The target is a STAS/SEC14 domain-containing protein from Hymenobacteraceae.

Target sequence: MILFQNRLIVLEYRPGTDVLSVDWPSVSAYDLTEVERSLSTLVEYITNYDVKRLLIDSTKAVISPDLDMVEYQAIVTEFAYKLQKTRLQKSARIMHADLAREATSQQISEDISRKARLTVENRNFTDKAEALAWLTA

Starting nanobody binder, numbered sequentially along its chain: ELQLVESGGGLVQAGGSLTVSCAASGRVNDLRWMGWSRQAPGKERELVAVILFDGHIIYADTVKGRFTISRDNAKNTLYLQMNSLKPEDTAMYYCAARRSSSSGIKYWGQGTQVTVSG

This is the structural model for those sequences.
Amino acid sequence: MILFQNRLIVLEYRPGTDVLSVDWPSVSAYDLTEVERSLSTLVEYITNYDVKRLLIDSTKAVISPDLDMVEYQAIVTEFAYKLQKTRLQKSARIMHADLAREATSQQISEDISRKARLTVENRNFTDKAEALAWLTA
Amino acid sequence: ELQLVESGGGLVQAGGSLTVSCAASGRVNDLRWMGWSRQAPGKERELVAVILFDGHIIYADTVKGRFTISRDNAKNTLYLQMNSLKPEDTAMYYCAARRSSSSGIKYWGQGTQVTVSG
């Protein structure tokens, strides 16, 4: 069932498996503020519905080359830290083929692991079925 | 009212080092991040380094490994140590901050010029 939808994201929740699914938004320089708000809304829904399992599909997202990457990384890092403060247990991400973008995601994950005790298990996948099998195991 | 005042800019030869400082005063609470941006002639302003509220640091790829951002909370002072400077690092350097409020208001100082020759 769809819990929330705006121009950038659709939050789909399956109560039987307790999985919240979201496609990672495409981001341009003009979207950064709305991306930040949308990610904050996602965290609110995880908290309010006491979501335990998150699926992030990054395979279709396009990240504009004119984006201020430091500001974008700050937004994504803050989102990741906020997730650690929810009751979320597992988060699976389906990776994009762009290797430069994947290096950024890996660096954020490593930085968080060094600074804080993790409450959320995070894992990257190339295949959606494997991601779902891991989330529900 | 948050106020940001930069100092320490100047001329330096390529390969050299320089540290710029930012004194923060007024309402320094409730910041999402503090950082440094720069604007080269004819270019858009870009963030080069930020410290998030929890101490996490992010660098732009163009300065990673050469620049070090740090903060002295007792003095409310932010520093940017710039090593291995290149001519393309020539820019006006601005101290920047962003509030954690829903508006996300950003603040900048007046800037300090860094010029790298050679």

All structures and binding effects here are model predictions, and experiments might show something different.

The first candidate carries Phe53His+Asp54Thr in the binder's CDR2 loop, where Phe53 grazes target Glu78 and Asp54 rests against target Tyr81. Computed binding goes up, and this becomes the template, the design on which further mutations are made. His53 lies against Glu78 and hydrogen-bonds to it, while Thr54 keeps the Tyr81 contact. Either the new bond or the removal of negative charge near Glu78 could explain the gain.

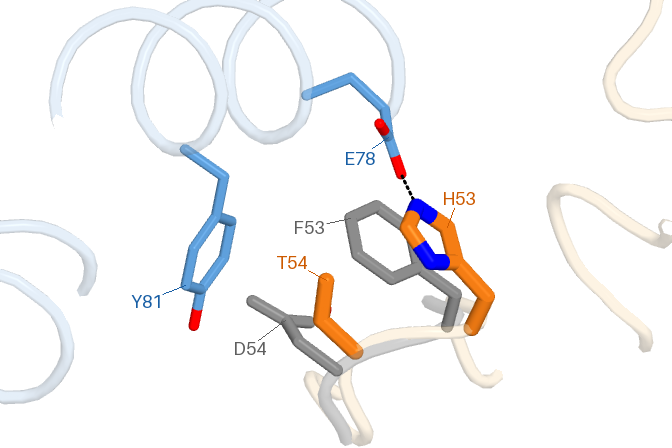
Phe53His+Asp54Thr beside target Glu78 and Tyr81, with old side chains gray, new ones orange and target residues blue. Only one of the repeated predictions is pictured each time, with dashes for its possible hydrogen bonds; only those that persist from model to model count as bonds in the text.

Ile58Val+Ser103His shortens a CDR2 residue touching target Val70, Gln73 and Ala74, and replaces a CDR3 serine with no lasting contact. Computed binding goes down sharply. Val58 loses Ala74, and His103 only brushes target Arg37. Poorer hydrophobic packing may contribute, though this pair cannot separate the two effects.

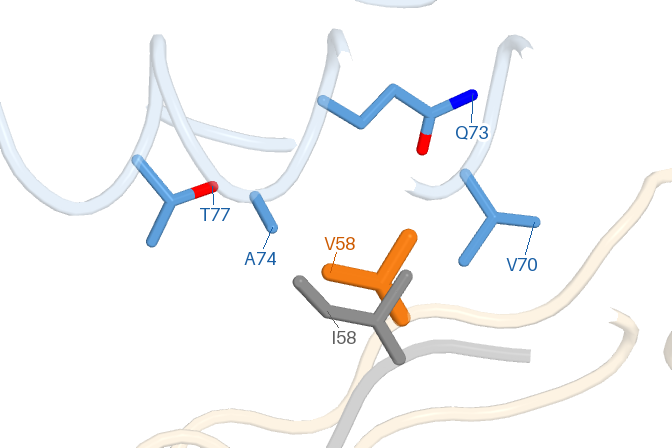
Ile58Val with target Val70, Gln73, Ala74 and Thr77.

In His56Phe+Ser101Gly, the CDR2 histidine starts against target Thr77, Asp111 and Lys115, while the CDR3 serine has no regular partner. Here computed binding goes down. Phe56 adds target Tyr81 and Ile112, but binder Arg98 trades its salt bridge to target Glu36 for a hydrogen bond to target Thr33. That exchange, perhaps allowed by a looser loop, may outweigh the added packing.

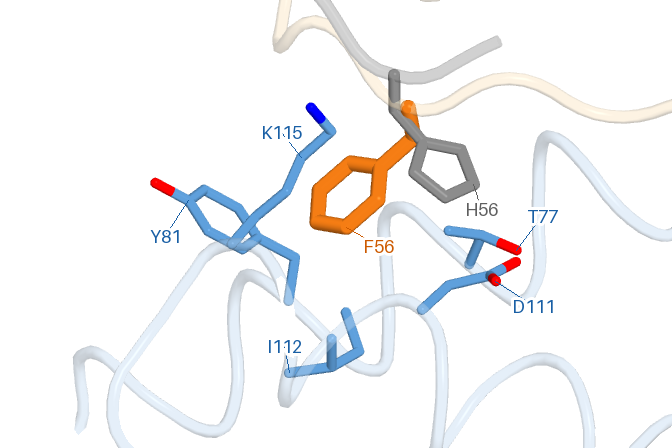
His56Phe with target Thr77, Tyr81, Asp111, Ile112 and Lys115.

His56Phe+Ile58Val alters both the histidine on target Thr77, Asp111 and Lys115 and the isoleucine on target Val70, Gln73 and Ala74. Computed binding holds about level, and the template stays. Phe56 again adds target Tyr81 and Ile112, and this time Val58 keeps Ala74. The broader ring contact may offset the shorter side chain.

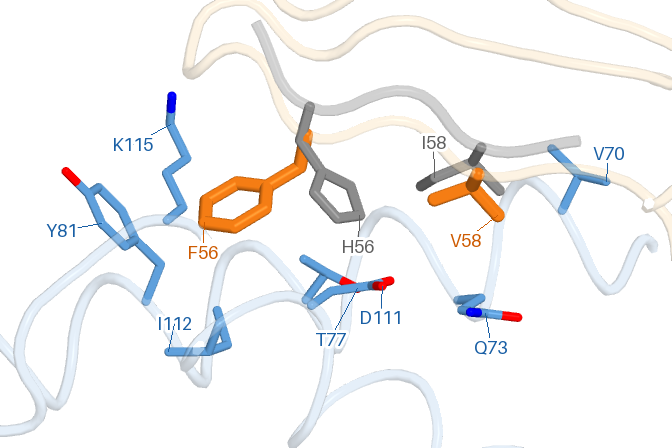
His56Phe+Ile58Val with target Val70, Gln73, Thr77, Tyr81, Asp111, Ile112 and Lys115.

Thr54Leu+Arg98Asp replaces the threonine on target Tyr81 and a CDR3 arginine that forms salt bridges with target Glu36 and Glu71. Computed binding goes down steeply, and the binder cannot be placed reliably. Repulsion between the aspartate and those glutamates is a likely cause, although the leucine may contribute.

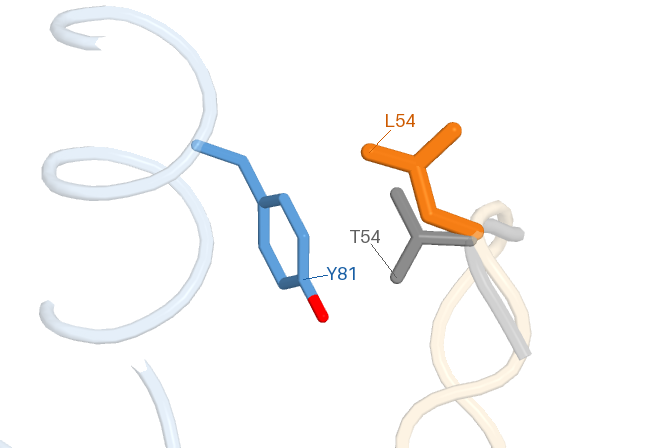
Thr54Leu, laid onto the template's pose, beside target Tyr81.

Ile58Val alone removes a methyl group from the side chain facing target Val70, Gln73 and Ala74. Computed binding goes down. Val58 loses Ala74, suggesting that isoleucine's extra reach matters. The drop is smaller than with Ile58Val+Ser103His, so His103 probably carries its own cost there.

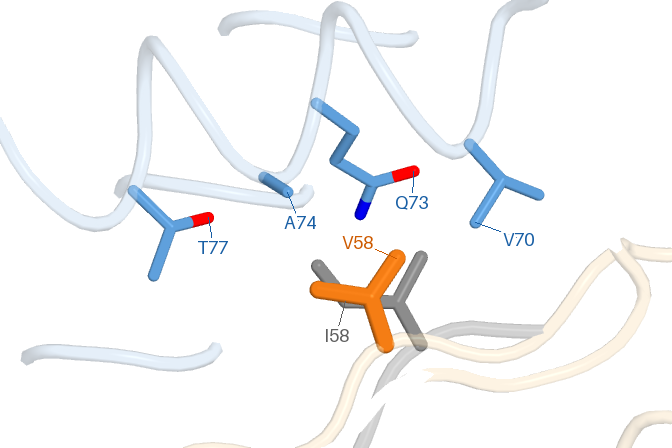
Ile58Val beside target Val70, Gln73, Ala74 and Thr77.

The candidate Arg32Tyr+Val50Gly changes two loops. In CDR1, Arg32 forms a salt bridge with target Glu36 and leans on target Glu78, while Val50 in CDR2 touches target Val70. Computed binding goes far down, leaving no dependable arrangement. Glycine may leave a gap over Val70, but the tyrosine's share is unknown.

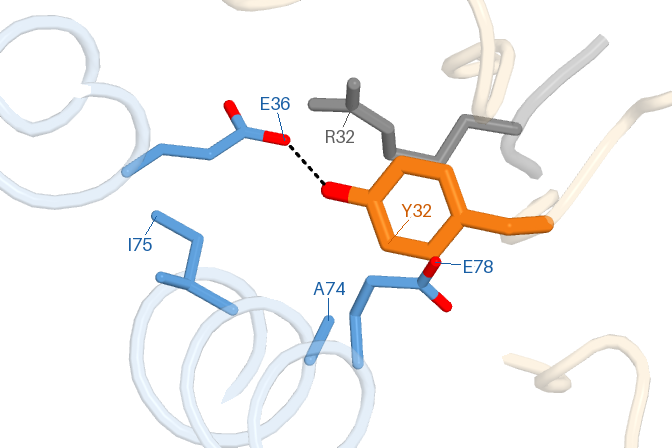
Arg32Tyr with target Glu36, Ala74, Ile75 and Glu78.

His56Tyr+Arg98Tyr replaces the histidine against target Thr77, Asp111 and Lys115 and the arginine paired with target Glu36 and Glu71. Computed binding is essentially unchanged, and neither mutation is kept. Tyr56 touches target Thr77, Tyr81 and Asp111, hydrogen-bonding to the last, and Tyr98 hydrogen-bonds to Glu36. These neutral donors may compensate for the lost salt bridges.

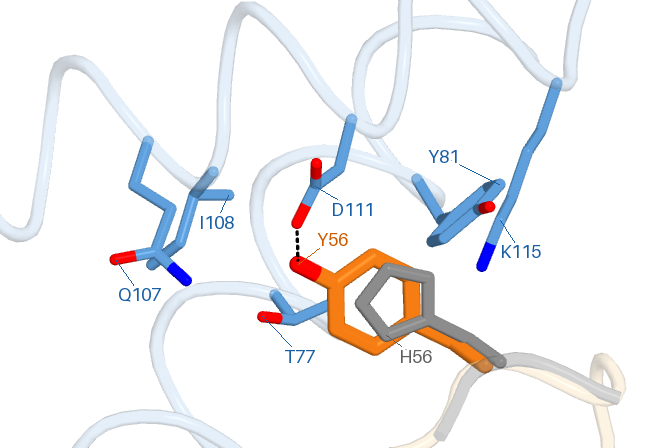
His56Tyr with target Thr77, Tyr81, Gln107, Ile108, Asp111 and Lys115.

Ile58Tyr+Arg98Gln changes the isoleucine on target Val70, Gln73 and Ala74, along with the same glutamate-pairing arginine. Computed binding goes down heavily, and no trustworthy complex emerges. Tyrosine may be too bulky for this spot, and glutamine cannot form salt bridges.

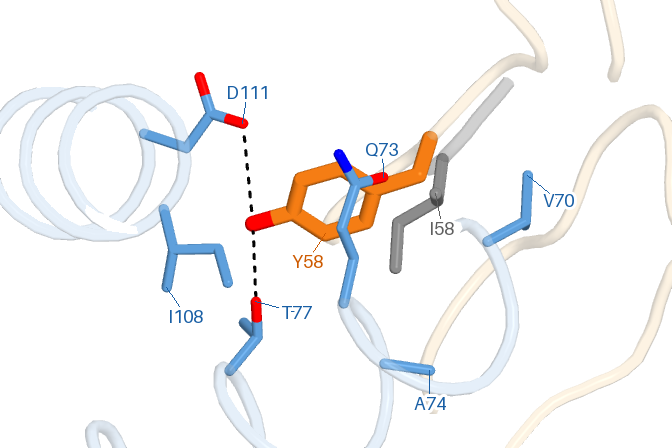
Ile58Tyr with target Val70, Gln73, Ala74, Thr77, Ile108 and Asp111.

Thr54Ile+His56Ser alters the residue on target Tyr81 and its neighbor on target Thr77, Asp111 and Lys115. Computed binding barely moves, so the template stands. Ile54 keeps Tyr81, Ser56 hydrogen-bonds to Asp111, and binder His53 loses its bond to target Glu78. The gains and losses appear to balance.

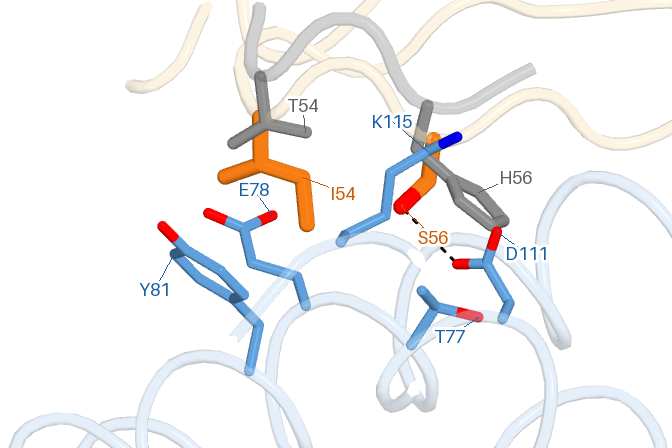
Thr54Ile+His56Ser with target Thr77, Glu78, Tyr81, Asp111 and Lys115.

Thr54Ser+His56Asp starts from the same two residues and contacts. Computed binding again stays level, with no change of template. Ser54 retains target Tyr81, while Asp56 hydrogen-bonds to it and forms a salt bridge with target Lys115. These links may make up for reduced packing and for binder His53 again losing its bond to target Glu78.

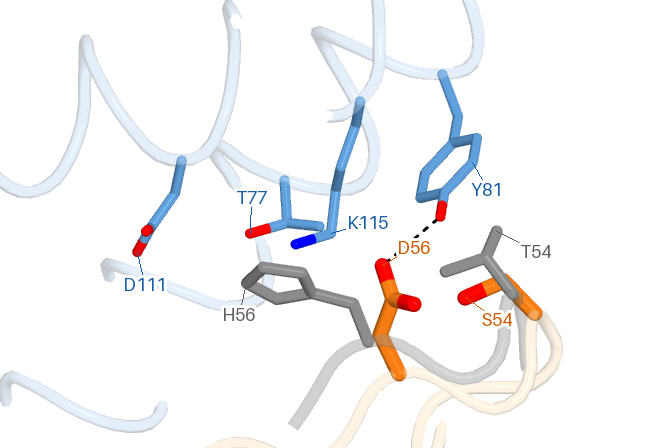
Thr54Ser+His56Asp with target Thr77, Tyr81, Asp111 and Lys115.

His56Phe+Ile57Glu replaces the histidine on target Thr77, Asp111 and Lys115 and an adjacent CDR2 isoleucine with no stable contact. Computed binding goes up, and both mutations enter the template. Phe56 keeps those partners and adds target Tyr81, Ile112 and Ala116, while Glu57 just reaches Lys115. Since Phe56 brings no net gain in the earlier pairs, the glutamate may help through attraction to the lysine or by seating the ring differently.

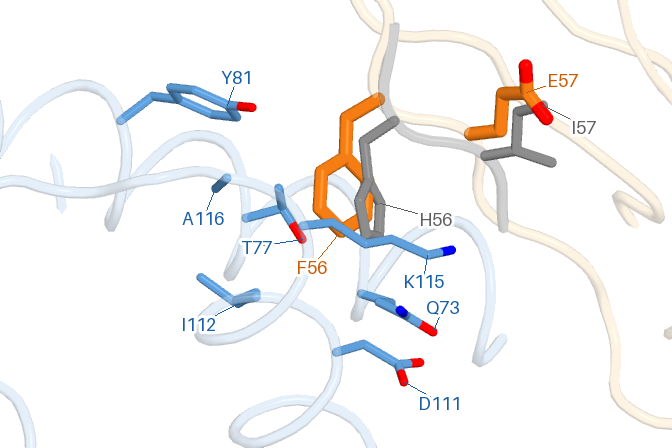
His56Phe+Ile57Glu with target Gln73, Thr77, Tyr81, Asp111, Ile112, Lys115 and Ala116.

Leu52Asn+Ile58Leu acts within CDR2, where Leu52 covers target Ala74, Thr77 and Glu78, and Ile58 meets target Val70, Gln73 and Ala74. Computed binding goes down greatly, and the binder's placement becomes uncertain. A polar amide may suit this packed surface poorly, and leucine's different branching at 58 may spoil the fit.

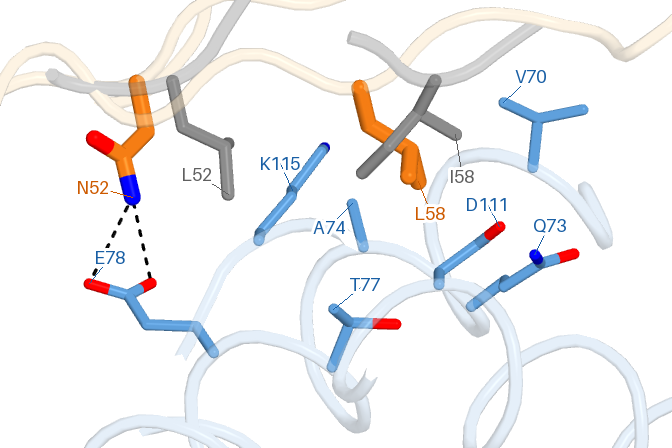
Leu52Asn+Ile58Leu with target Val70, Gln73, Ala74, Thr77, Glu78, Asp111 and Lys115.

Ser101Gly alone removes a CDR3 side chain that has no persistent target contact. Computed binding is about the same, and the serine stays. Glycine also finds no partner. Its neutrality on this template makes the earlier drop with His56Phe+Ser101Gly hard to blame on glycine alone.

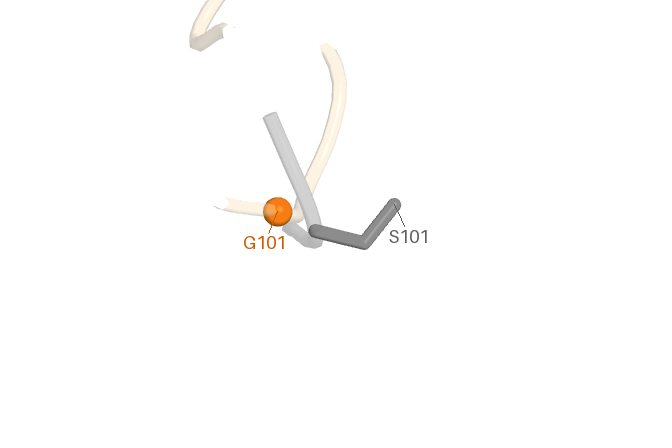
Ser101Gly, with no target residue near enough to draw.

Phe56Ser removes the ring lying among target Thr77, Tyr81, Asp111, Ile112, Lys115 and Ala116. With this candidate, computed binding goes down. Ser56 hydrogen-bonds to Asp111 and touches Lys115 but loses the rest. On this template, broad packing seems worth more than that polar link.

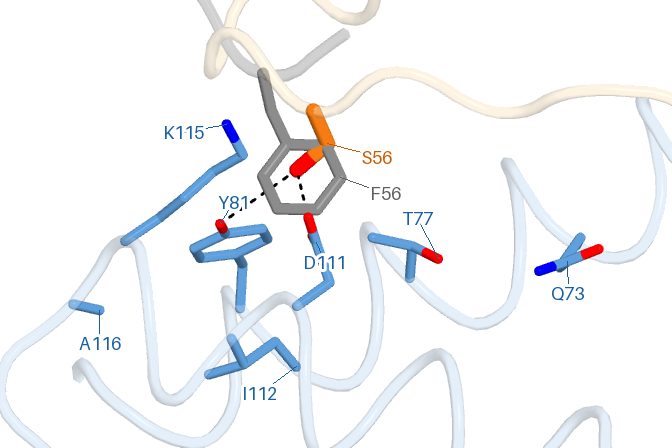
Phe56Ser with target Gln73, Thr77, Tyr81, Asp111, Ile112, Lys115 and Ala116.

Phe56Tyr+Ile58Asp adds a hydroxyl to that same ring and replaces the isoleucine on target Val70, Gln73 and Ala74. Computed binding goes down sharply, without a reliable structure to inspect. Burying a carboxylate against nonpolar side chains is the likelier cause, given that Tyr56 is tolerated in an earlier pair.

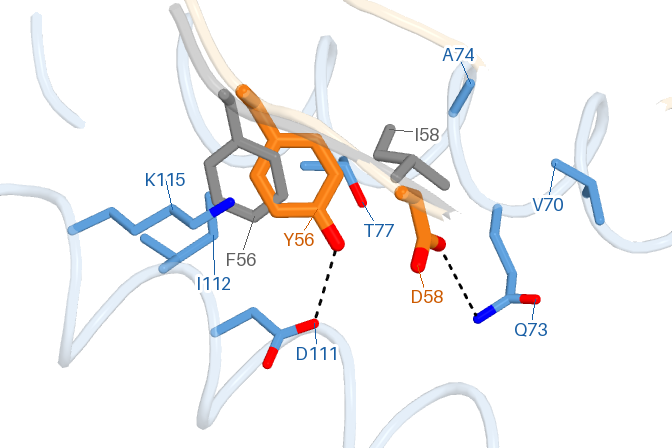
Phe56Tyr+Ile58Asp with target Val70, Gln73, Ala74, Thr77, Asp111, Ile112 and Lys115.

Arg32Phe replaces the CDR1 arginine, which pairs with target Glu36 and rests on target Glu78, near the like charge of target Lys82. Computed binding goes up, and the mutation joins the template. Phe32 settles against target Ala74, Ile75 and Glu78, and binder His53 regains its packing against Glu78. Nonpolar contact and relief from repulsion probably outweigh the lost salt bridge.

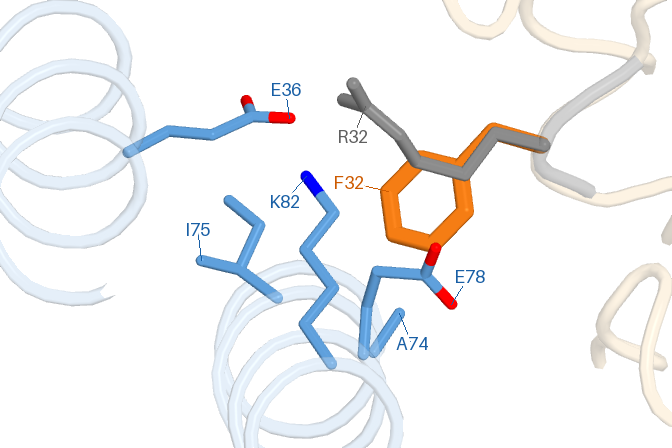
Arg32Phe with target Glu36, Ala74, Ile75, Glu78 and Lys82.

The best design overall carries Arg32Phe+Phe53His+Asp54Thr+His56Phe+Ile57Glu. Its computed binding is far above that of the starting nanobody, and its interface is predicted with confidence.

Final sequence: ELQLVESGGGLVQAGGSLTVSCAASGRVNDLFWMGWSRQAPGKERELVAVILHTGFEIYADTVKGRFTISRDNAKNTLYLQMNSLKPEDTAMYYCAARRSSSSGIKYWGQGTQVTVSG

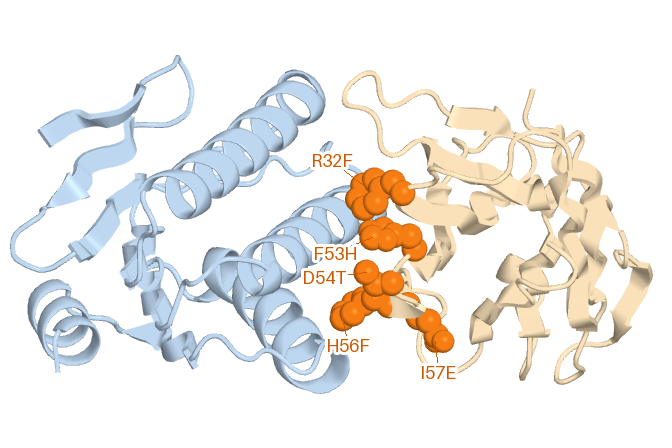
The final complex, with the target pale blue, the binder pale orange and side chains that differ from the start as orange spheres.

Against this target, the predictions favor nonpolar side chains along the helix bearing Val70, Ala74, Ile75 and Thr77. The binder supplies Phe32, framework Leu47, Val50, Leu52 and Ile58, with phenylalanine preferred to arginine at 32 and isoleucine to valine at 58. Binder Phe56 spans from this helix to target Ile112 and Ala116. It is favored alongside binder Glu57, which makes a backbone hydrogen bond to target Lys115 in the final model.

Around this core, the favored design meets the target's acids with donors and positive charges: binder His53 with Glu78, Arg98 with Glu36 and Lys106 with Glu71. Binder position 54 appears permissive, with threonine, serine and isoleucine all reaching target Tyr81. The predictions argue against shortening binder Ile58 or reducing Phe56 to serine. On the weaker evidence of paired mutations, they also discourage an acid at 98, histidine at 103, glycine at 50, asparagine at 52, and a charged, bulky or differently branched residue at 58.